# Exploring a nanobody interface with an SseB domain protein

The target is an SseB protein N-terminal domain-containing protein from Actinomycetes.

Target sequence: MVGEFRRTHVLIPTADDTLLSTESGGIRWLCAFTDEDALARFALSRGGEPGTEWRYVTASGARVLDVLIPAIEGPTGVALDAGSEQGALFPPMAGIVPDSAAMDGATTDIPDADASFRGKA

Starting nanobody, numbered sequentially along its chain: QVQLVESGGGLVQAGGSLRLSCAASGIIIRYFDMAWYRQDPGKQRALVARISTDGSTNYDDSVKGRFTISRDNAKNTVHLQMNSLKPEDTAVYYCNAAMQGFPLDYWGQGTQVTVSS

Folding the sequences together gives this model.
């Protein structure tokens, strides 16, 4: 799923030179859409006026995850096609975003107090 | 909150040198093209030097060989070394951070450089 997203070009709406996002659970969620119809359905579901044109940028999923998300401080994920049953979430976790942007902190230095227990690792 | 803070400006005699610094917070500059612009009163800002994410540089012809832009991604800072300064280099200098393809375009407040003859 994430690999397919990385190869997909998505639309990210803009307003006043910012990217559309919402905040939930301490995570900033960028809103991204697979096409203009998905964006239009989202806008209408939020009470938008019919015929209102949204400005957006287009980027590959890979560029969003690897460049945009780590460039801004704070944990950030992608909400793809929000409000659709076919929608997906890409949280800021190891294996989805670079380690430097991941909440689960692949760079966390945790002393190993239970070395005898780790024989199998 | 994104902030770019310039420092190192001031008054210097022609032929002298200054080093401008730009400290960034709220962004990780390694992902941004960084630049220095100058502005004369009543004019649009003009590019002086740019350093891309891959380290390649671009300079206005009037400063080639005299000015050097550099970035320190570990310290989240960008510098402009200004040598052989001339009175025509007098201007307000602005630090800029921009990301191609996204509306992420940030500016500092500027620092005054004045070169006396």
């Amino acid at each position: 799923m994430v690999g397919e997203f990385r190869r997909t070009h998505v639309l990210i709406p803009t307003a006043d030179d910012t990217l559309l996002s919402t905040e939930s659970g301490g995570i900033r969620w960028l809103c991204a859409f697979t096409d203009e119809d998905a964006l239009a359905r989202f806008a209408l579901s939020r009470g938008g006026e019919p015929g209102t044109e949204w400005r957006y940028v287009t980027a590959s999923g890979a560029r969003v995850l690897d460049v945009l998300i780590p460039a801004i401080e704070g944990p950030t994920g992608v909400a793809l096609d929000a409000g659709s049953e076919q929608g997906a979430l890409f949280p800021p976790m190891a294996g989805i975003v670079p380690d430097s942007a991941a909440m689960d902190g692949a760079t966390t230095d945790i002393p190993d107090a239970d070395a005898s227990f780790r024989g199998k690792a | 909150q994104v902030q770019l803070v310039e420092s190192g400006g001031g008054l210097v005699q022609a032929g002298g040198s200054l080093r401008l610094s730009c400290a960034a917070s709220g962004i990780i500059i390694r992902y941004f093209d960084m630049a220095w612009y100058r502005q004369d009163p009543g004019k649009q800002r003009a590019l002086v030097a740019r350093i891309s994410t891959d380290g390649s540089t671009n300079y206005d012809d009037s400063v080639k060989g005299r000015f050097t832009i550099s970035r320190d991604n570990a310290k989240n800072t960008v510098h402009l070394q200004m040598n052989s300064l001339k009175p025509e280099d007098t201007a307000v200098y602005y630090c800029n951070a921009a990301m191609q393809g996204f509306p992420l375009d940030y500016w500092g407040q500027g620092t005054q450089v004045t070169v006396s003859s």

All structures and binding outcomes here are computed predictions, not laboratory measurements.

## G26R + G101F

Is G26R + G101F in the binder harmful or helpful to the complex with the target?

It is predicted to be very harmful. In the starting binder, G26 in the CDR1 loop makes a backbone-to-backbone hydrogen bond with target E73, while G101 in CDR3 only grazes target V57. The variant has no reliable placement on the target. Large side chains may crowd these sites or restrict loop shapes that glycine allows, though either replacement could be responsible. The starting sequence remains the parent, meaning the best design so far.

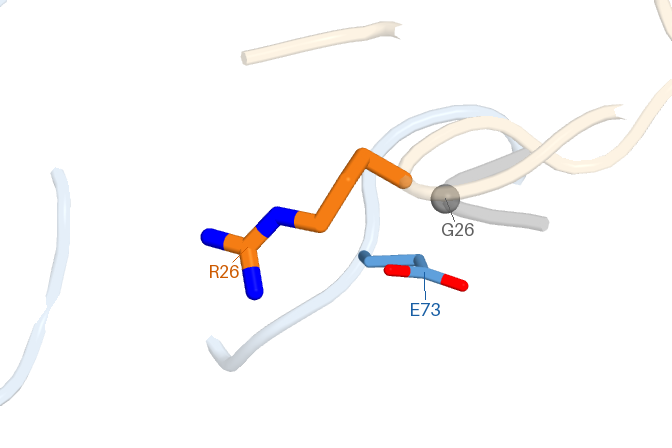
G26R is shown near target E73, with the old side chain in gray, the new one in orange and the target in blue. Each close-up shows one of several predicted models, with close polar atoms joined by dashes; some don't hold up in repeat predictions, and the text doesn't count them.

## Y31I + P103Y

Does Y31I + P103Y leave binding intact?

No, predicted binding is severely impaired. The parent's Y31 rests on V67, P70 and A71 of a target helix, and its P103 sits against target T14, D17 and L19. No dependable bound structure emerges after the change. Isoleucine may cover the helix less well than an aromatic ring, and tyrosine at 103 adds bulk while releasing proline's restraint on the backbone. Neither replacement is kept.

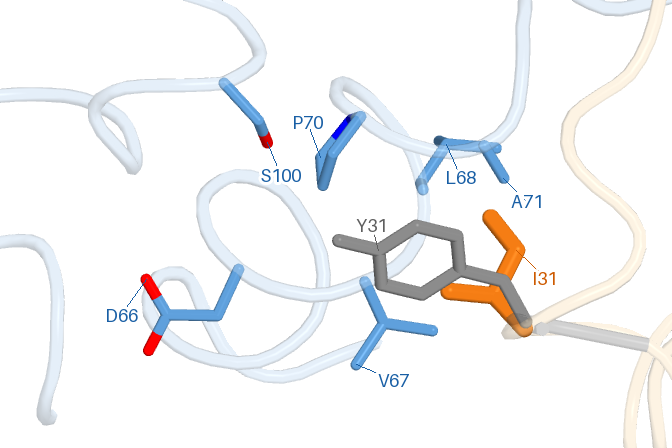
Y31I is overlaid on the parent's pose beside target V67, P70 and A71.

## Y31E + F32T

What does Y31E + F32T do to binding?

It greatly weakens modelled binding, so the parent stands. Binder Y31 and F32 both lie against target A71, with Y31 extending to V67 and P70. With both rings gone, the binder's position becomes uncertain. A charged glutamate and a small polar threonine are plausibly poor partners for this nonpolar helical surface.

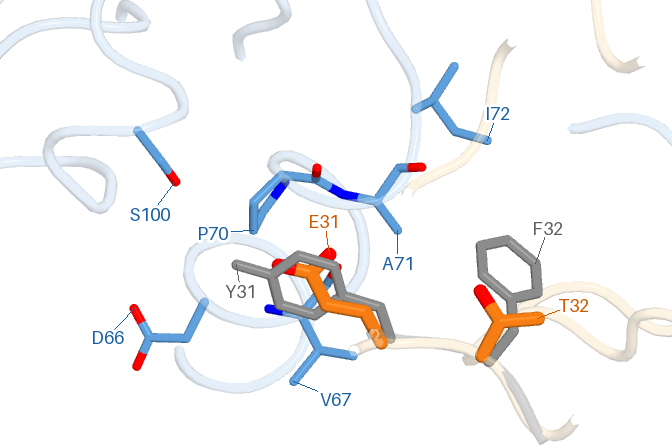
Y31E + F32T is laid onto the parent's pose near target V67, P70, A71 and I72.

## F32D + P103D

Is F32D + P103D a help, a hindrance or neither?

It is a major hindrance in the prediction and is dropped. Aspartates replace the ring that meets target A71 and the proline that meets target T14, D17 and L19, leaving no convincing complex. Burying a charge is generally costly, and an aspartate at binder position 103 might also repel target D17.

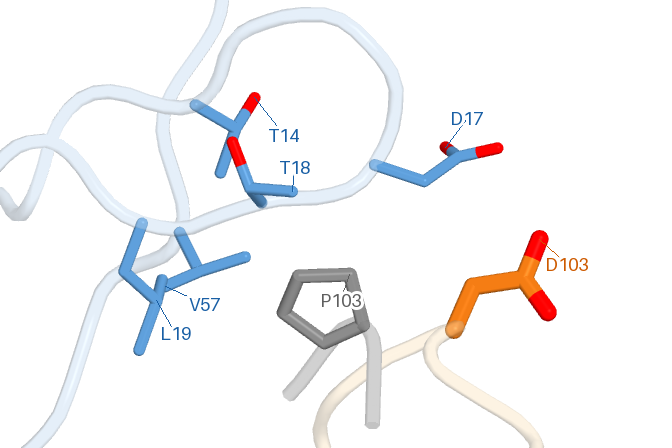
P103D is superimposed on the parent's pose among target T14, D17 and L19.

## Y31M + Q100V

Is the Y31M + Q100V design likely to gain or lose affinity?

It is expected to lose a great deal. In the parent, Y31 covers target V67, P70 and A71, and the backbone of Q100 hydrogen-bonds to target R63. The variant cannot be placed with confidence. Valine retains the backbone atoms for that bond, but its branching may alter the loop, while methionine lacks tyrosine's flat packing surface. The parent is unchanged.

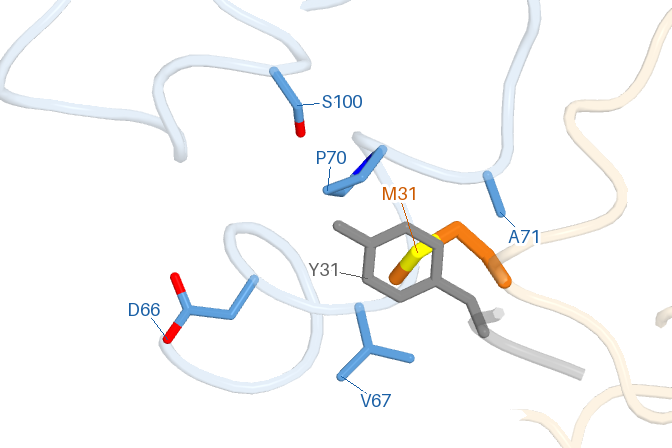
Y31M appears with target D66, V67, P70 and A71.

## P103N + L104V

Does P103N + L104V harm or help the complex?

It does substantial harm to the computed complex and is set aside. These CDR3 neighbours contact target loops in the parent: P103 meets T14, D17 and L19, and L104 meets I72. There is no trustworthy new pose to inspect. A more flexible, polar asparagine and a shorter valine may loosen the fit.

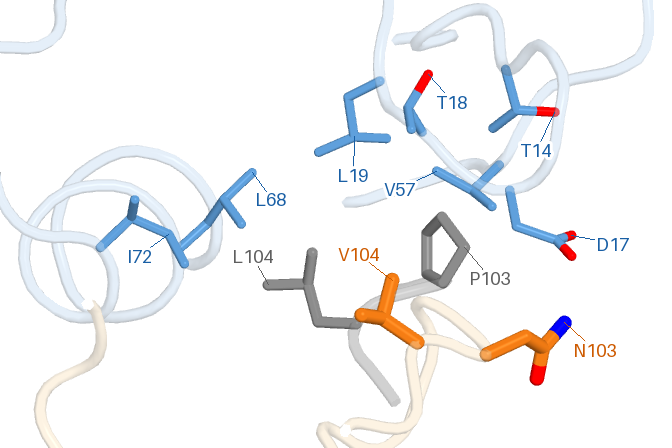
P103N + L104V is mapped onto the parent's pose near target T14, D17, L19 and I72.

## G26L + I27V

Does binding survive G26L + I27V intact?

No, it is predicted to suffer badly, and the parent stays. Binder G26 shares a backbone hydrogen bond with target E73, while binder I27 only brushes target A71, I72 and E73. The altered binder has no clear docking position. Giving residue 26 a side chain might disturb the backbone pairing, but this design cannot separate the two replacements.

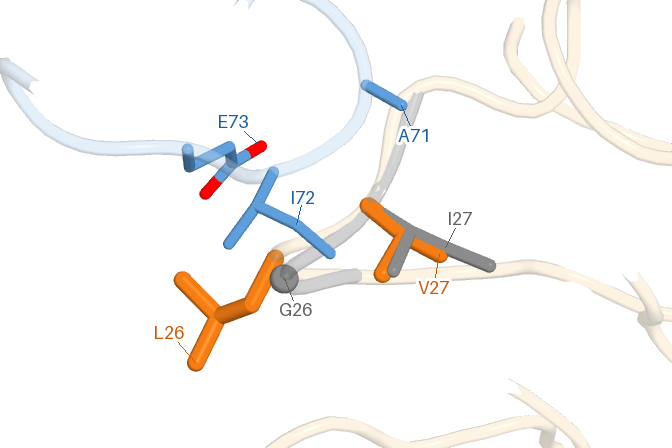
G26L + I27V is overlaid on the parent's pose alongside target A71, I72 and E73.

## I28N + D105N

How does I28N + D105N affect binding?

It greatly enhances predicted binding, and this design becomes the parent. Binder N28 retains isoleucine's backbone hydrogen bond and packing with target A71, but no longer lies against target E73. Binder residue 105 has no lasting target contact before or after.

These contacts do not explain the gain. Removing a negative charge might ease the approach to a site bearing target D17 and E73, or asparagine might suit the loop better, but neither replacement can be credited alone.

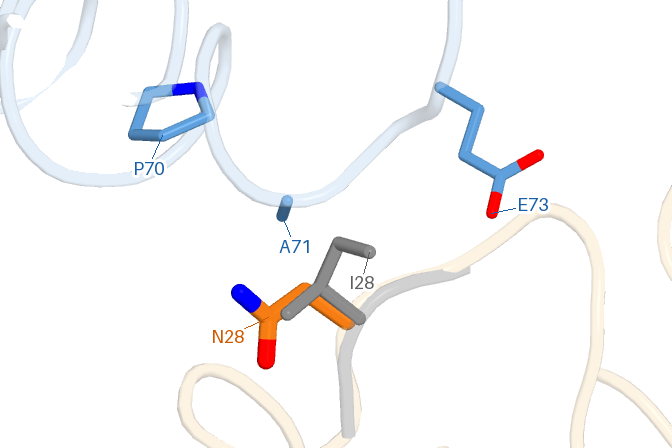
I28N is shown beside target P70, A71 and E73.

## I27L + G101R

What is the verdict on I27L + G101R: a help, a hindrance or neither?

The prediction makes it a serious hindrance. The parent's I27 lightly touches target A71, I72 and E73, and its G101 just reaches target V57. The variant yields no credible bound arrangement. Arginine at 101 could bring positive charge too near target R63, and leucine's different branching could disturb CDR1. Neither is carried forward.

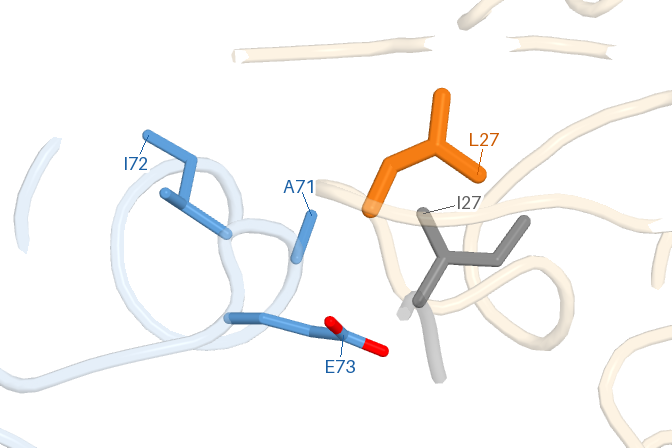
I27L appears next to target A71, I72 and E73.

## M99N + Y106H

Should M99N + Y106H gain or lose affinity for the target?

A large loss is predicted, so the parent is retained. There, binder M99 nestles against target V67 and L68, and binder Y106 rests on target I72. Both replacements offer smaller, more polar side chains to hydrophobic partners, which may be why the binder no longer has a well-defined position.

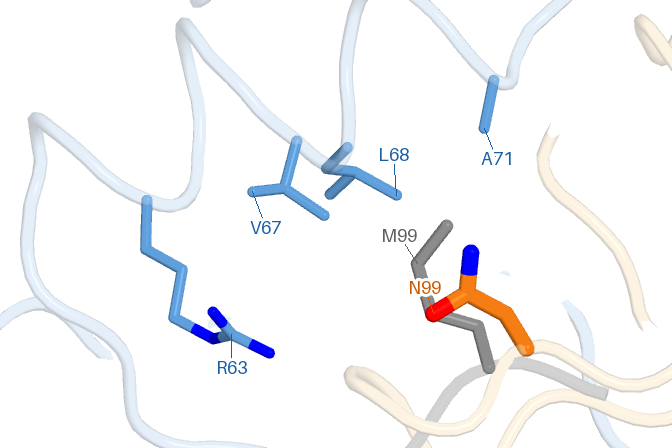
M99N is shown with target R63, V67, L68 and A71.

## G101E + P103R

Is G101E + P103R harmful or helpful to the complex?

It is predicted to be helpful, and both replacements join I28N + D105N in the parent. Where glycine only grazed target V57, binder E101 lies against target R63 and forms a salt bridge with it. Binder R103 trades proline's packing with target T14, D17 and L19 for a hydrogen bond to the backbone of target Y56 and packing against V57.

The whole binder also shifts. Its N28 gains a hydrogen bond to the backbone of target P70, its framework residue N76 bonds to target E73, and its F102 reaches target V64. In exchange, binder Y31 leaves target V67, binder M99 leaves target L68, and binder Q100 loses its bond to target R63. Charge pairing is a plausible contributor, but the gain belongs to the two replacements together.

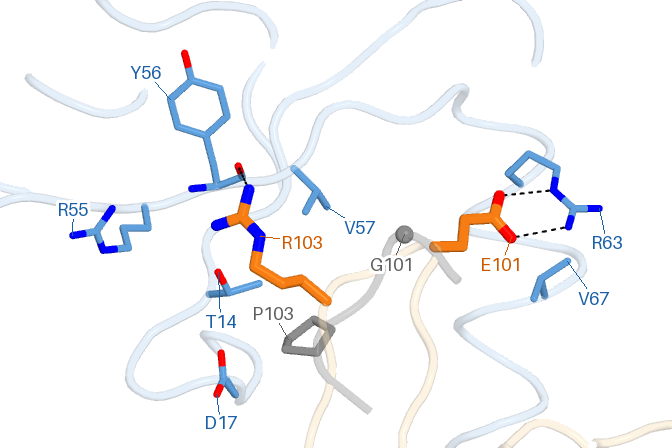
G101E + P103R is shown among target T14, D17, Y56, V57 and R63.

## G26I + Y106F

Does G26I + Y106F preserve binding?

No, modelled binding weakens, and the pair is discarded. Binder I26 keeps the backbone-to-backbone bond with target E73 and adds packing against target R28, but its backbone no longer bonds to the E73 side chain. Binder F106 settles against target D17, where tyrosine only skimmed D17 and T18. The added packing may not make up for the lost hydrogen bond.

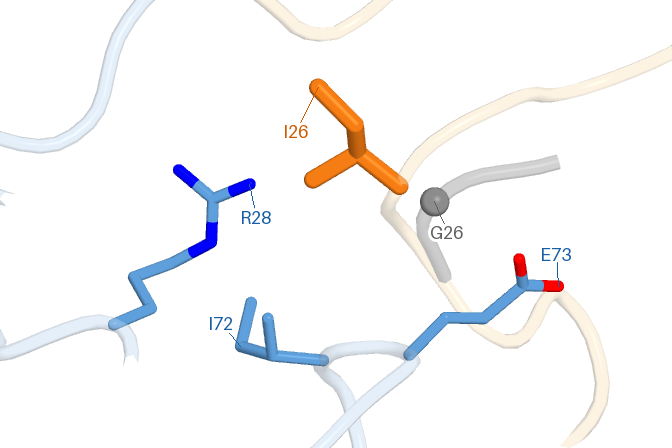
G26I appears with target R28, I72 and E73.

## I27H + E101Y

What happens to binding with I27H + E101Y?

Predicted binding falls sharply, and the parent stays in place. Tyrosine cannot reproduce the salt bridge from binder E101 to target R63, and histidine puts a polar ring where binder I27 skirts target A71, I72 and E73. Losing the charge pair is a reasonable explanation, though the variant's pose is too uncertain to check and H27 may contribute.

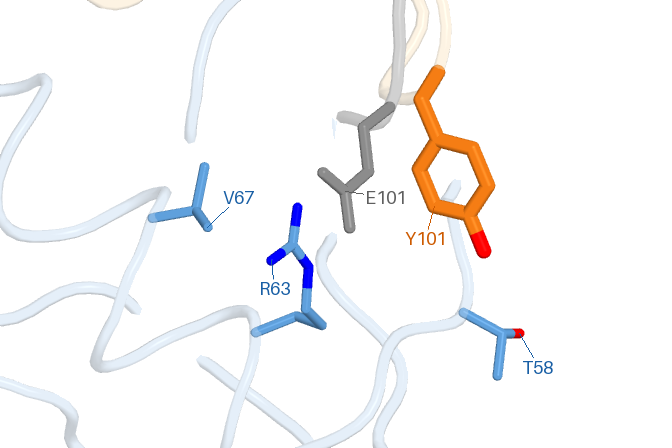
E101Y is laid onto the parent's pose near target T58, R63 and V67.

## N28R + S52G

Would N28R + S52G be a help, a hindrance or neither?

Neither, really: predicted binding is about the same, and the parent is kept. Binder R28 preserves the hydrogen bonds to the backbones of target P70 and A71, adds one to the backbone of I72, and moves its packing from A71 to E73. Binder position 52, in CDR2, has no persistent target contact as serine or glycine. An extra hydrogen bond need not mean a better design.

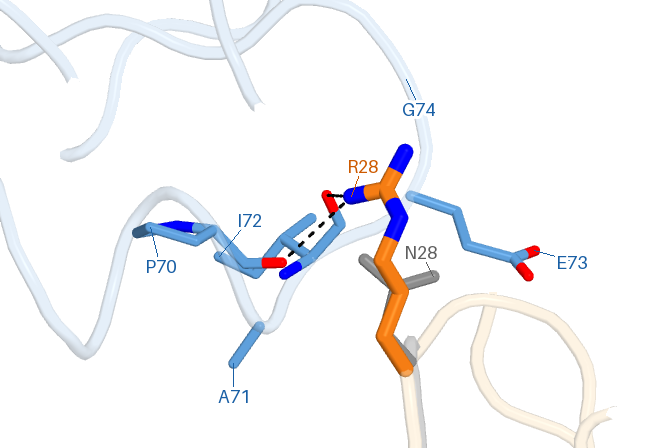
N28R is shown alongside target P70, A71, I72 and E73.

## F32Y + R103Y

Is F32Y + R103Y likely to raise or lower affinity?

It is expected to lower affinity greatly and is not adopted. Binder Y32 still meets target A71, and binder Y103 still meets target V57. However, the hydrogen bond from residue 103 to the backbone of target Y56 disappears, as does the one from binder N76 to target E73. These losses may explain the decline, although the added hydroxyl at 32 could carry its own cost.

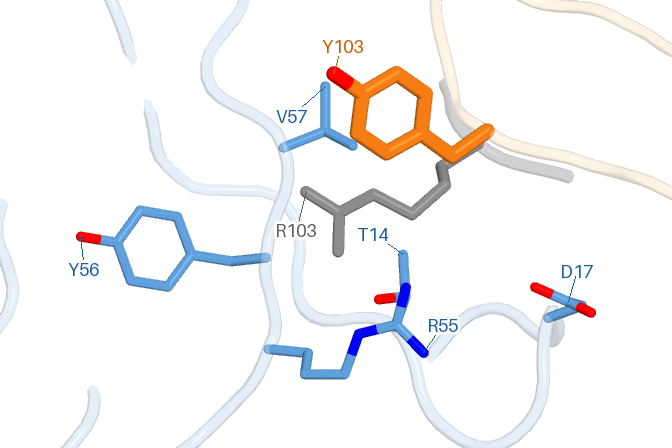
R103Y appears near target R55, Y56 and V57.

## G26Q + Y31F

Does G26Q + Y31F help or harm the complex?

It is computed to be harmful, so the parent remains. Binder Q26 maintains glycine's hydrogen bonds with target E73, and binder F31 covers target P70 and A71 as tyrosine does. The contacts offer no explanation. Glycine's flexibility or tyrosine's hydroxyl may matter in subtler ways.

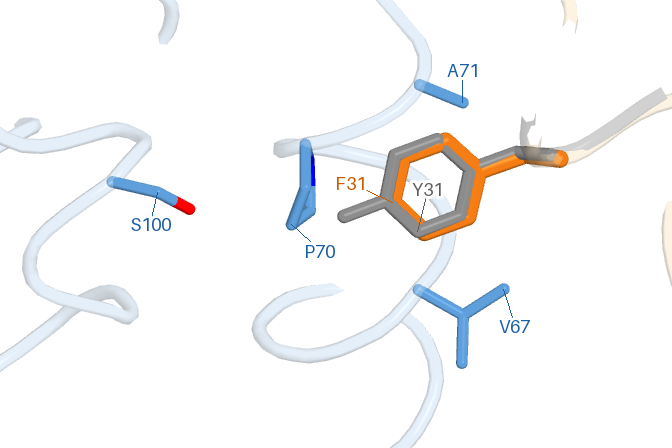
Y31F is shown with target V67, P70 and A71.

## I27V + M99L

Does I27V + M99L leave binding intact?

Yes, predicted binding is essentially untouched, though the design does not displace the parent. Binder V27 brushes target A71, I72 and E73 as isoleucine does, and binder L99 takes over methionine's contact with target V67. Both replacements conserve nonpolar character. Tolerance of I27V here points toward G26L as the problem in G26L + I27V, although that design has a different parent.

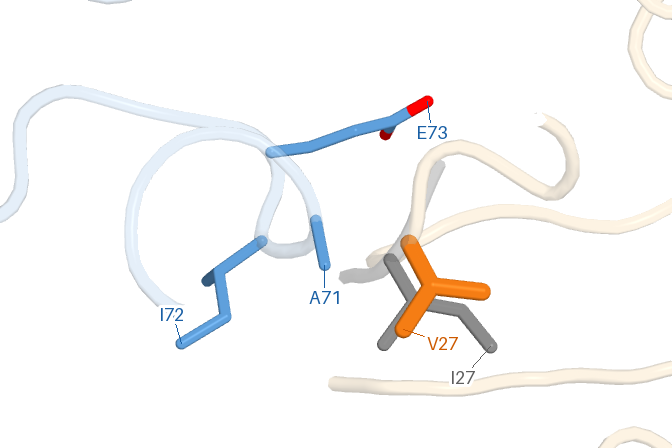
I27V appears beside target A71, I72 and E73.

## E101G + F102Y

What effect does E101G + F102Y have on binding?

It strongly impairs predicted binding, and neither replacement is kept. Returning binder position 101 to glycine removes its salt bridge and packing with target R63. The parent's F102 sits among target A59, R63, V64, V67 and L68, whereas Y102 hydrogen-bonds to R63 and packs only against V67 and L68. Binder F32 also loses its contact with target A71. The new hydrogen bond apparently cannot offset the lost charge pair and reduced packing.

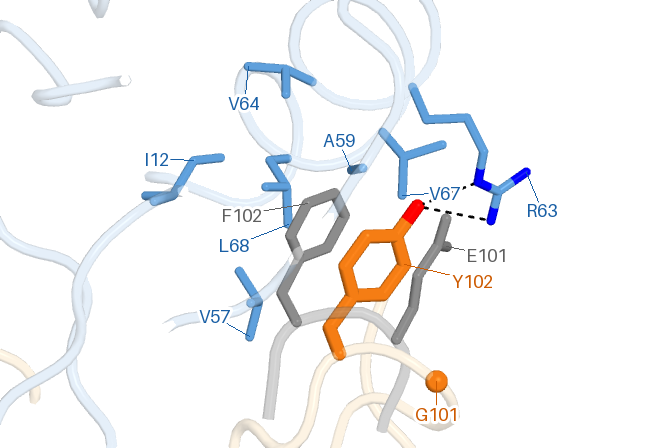
E101G + F102Y is shown among target A59, R63, V64, V67 and L68.

## I28N + G101E + P103R + D105N

The best design overall carries these four replacements. It has a confidently modelled interface and is predicted to bind far better than the starting nanobody.

Final sequence: QVQLVESGGGLVQAGGSLRLSCAASGINIRYFDMAWYRQDPGKQRALVARISTDGSTNYDDSVKGRFTISRDNAKNTVHLQMNSLKPEDTAVYYCNAAMQEFRLNYWGQGTQVTVSS

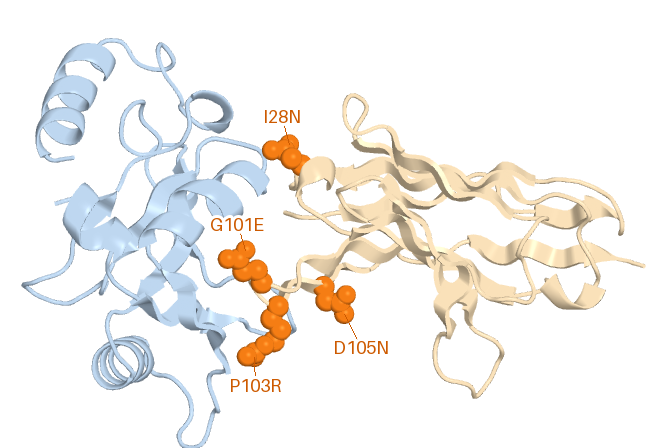
The whole final complex shows the target in pale blue and the binder in pale orange, with side chains that differ from the start as orange spheres.

What does this target want from a binder?

In CDR1, the predictions favor backbone pairing with target A71 and E73, supported by aromatic packing on the target helix. That means glycine at 26, a hydrogen-bond donor such as asparagine or arginine at 28, Y31 over target P70 and A71, and F32 against A71. The binder's framework N76 adds a hydrogen bond to target E73.

In CDR3, they favor glutamate at 101 opposite target R63, together with arginine at 103 reaching the backbone of target Y56. Nonpolar side chains complete the fit: phenylalanine at 102 against the target patch around V64, V67 and L68, methionine or leucine at 99 against target V67, and leucine at 104 against target L19. Neutral N105 accompanies a large predicted gain without steadily touching the target.

The predictions disfavor designs that add a side chain at 26, alter the rings at 31 and 32, make 99 or 102 more polar, put arginine or an aromatic residue at 101, or put tyrosine, aspartate or asparagine at 103. Because the replacements all come in pairs, these single-position preferences remain inferences.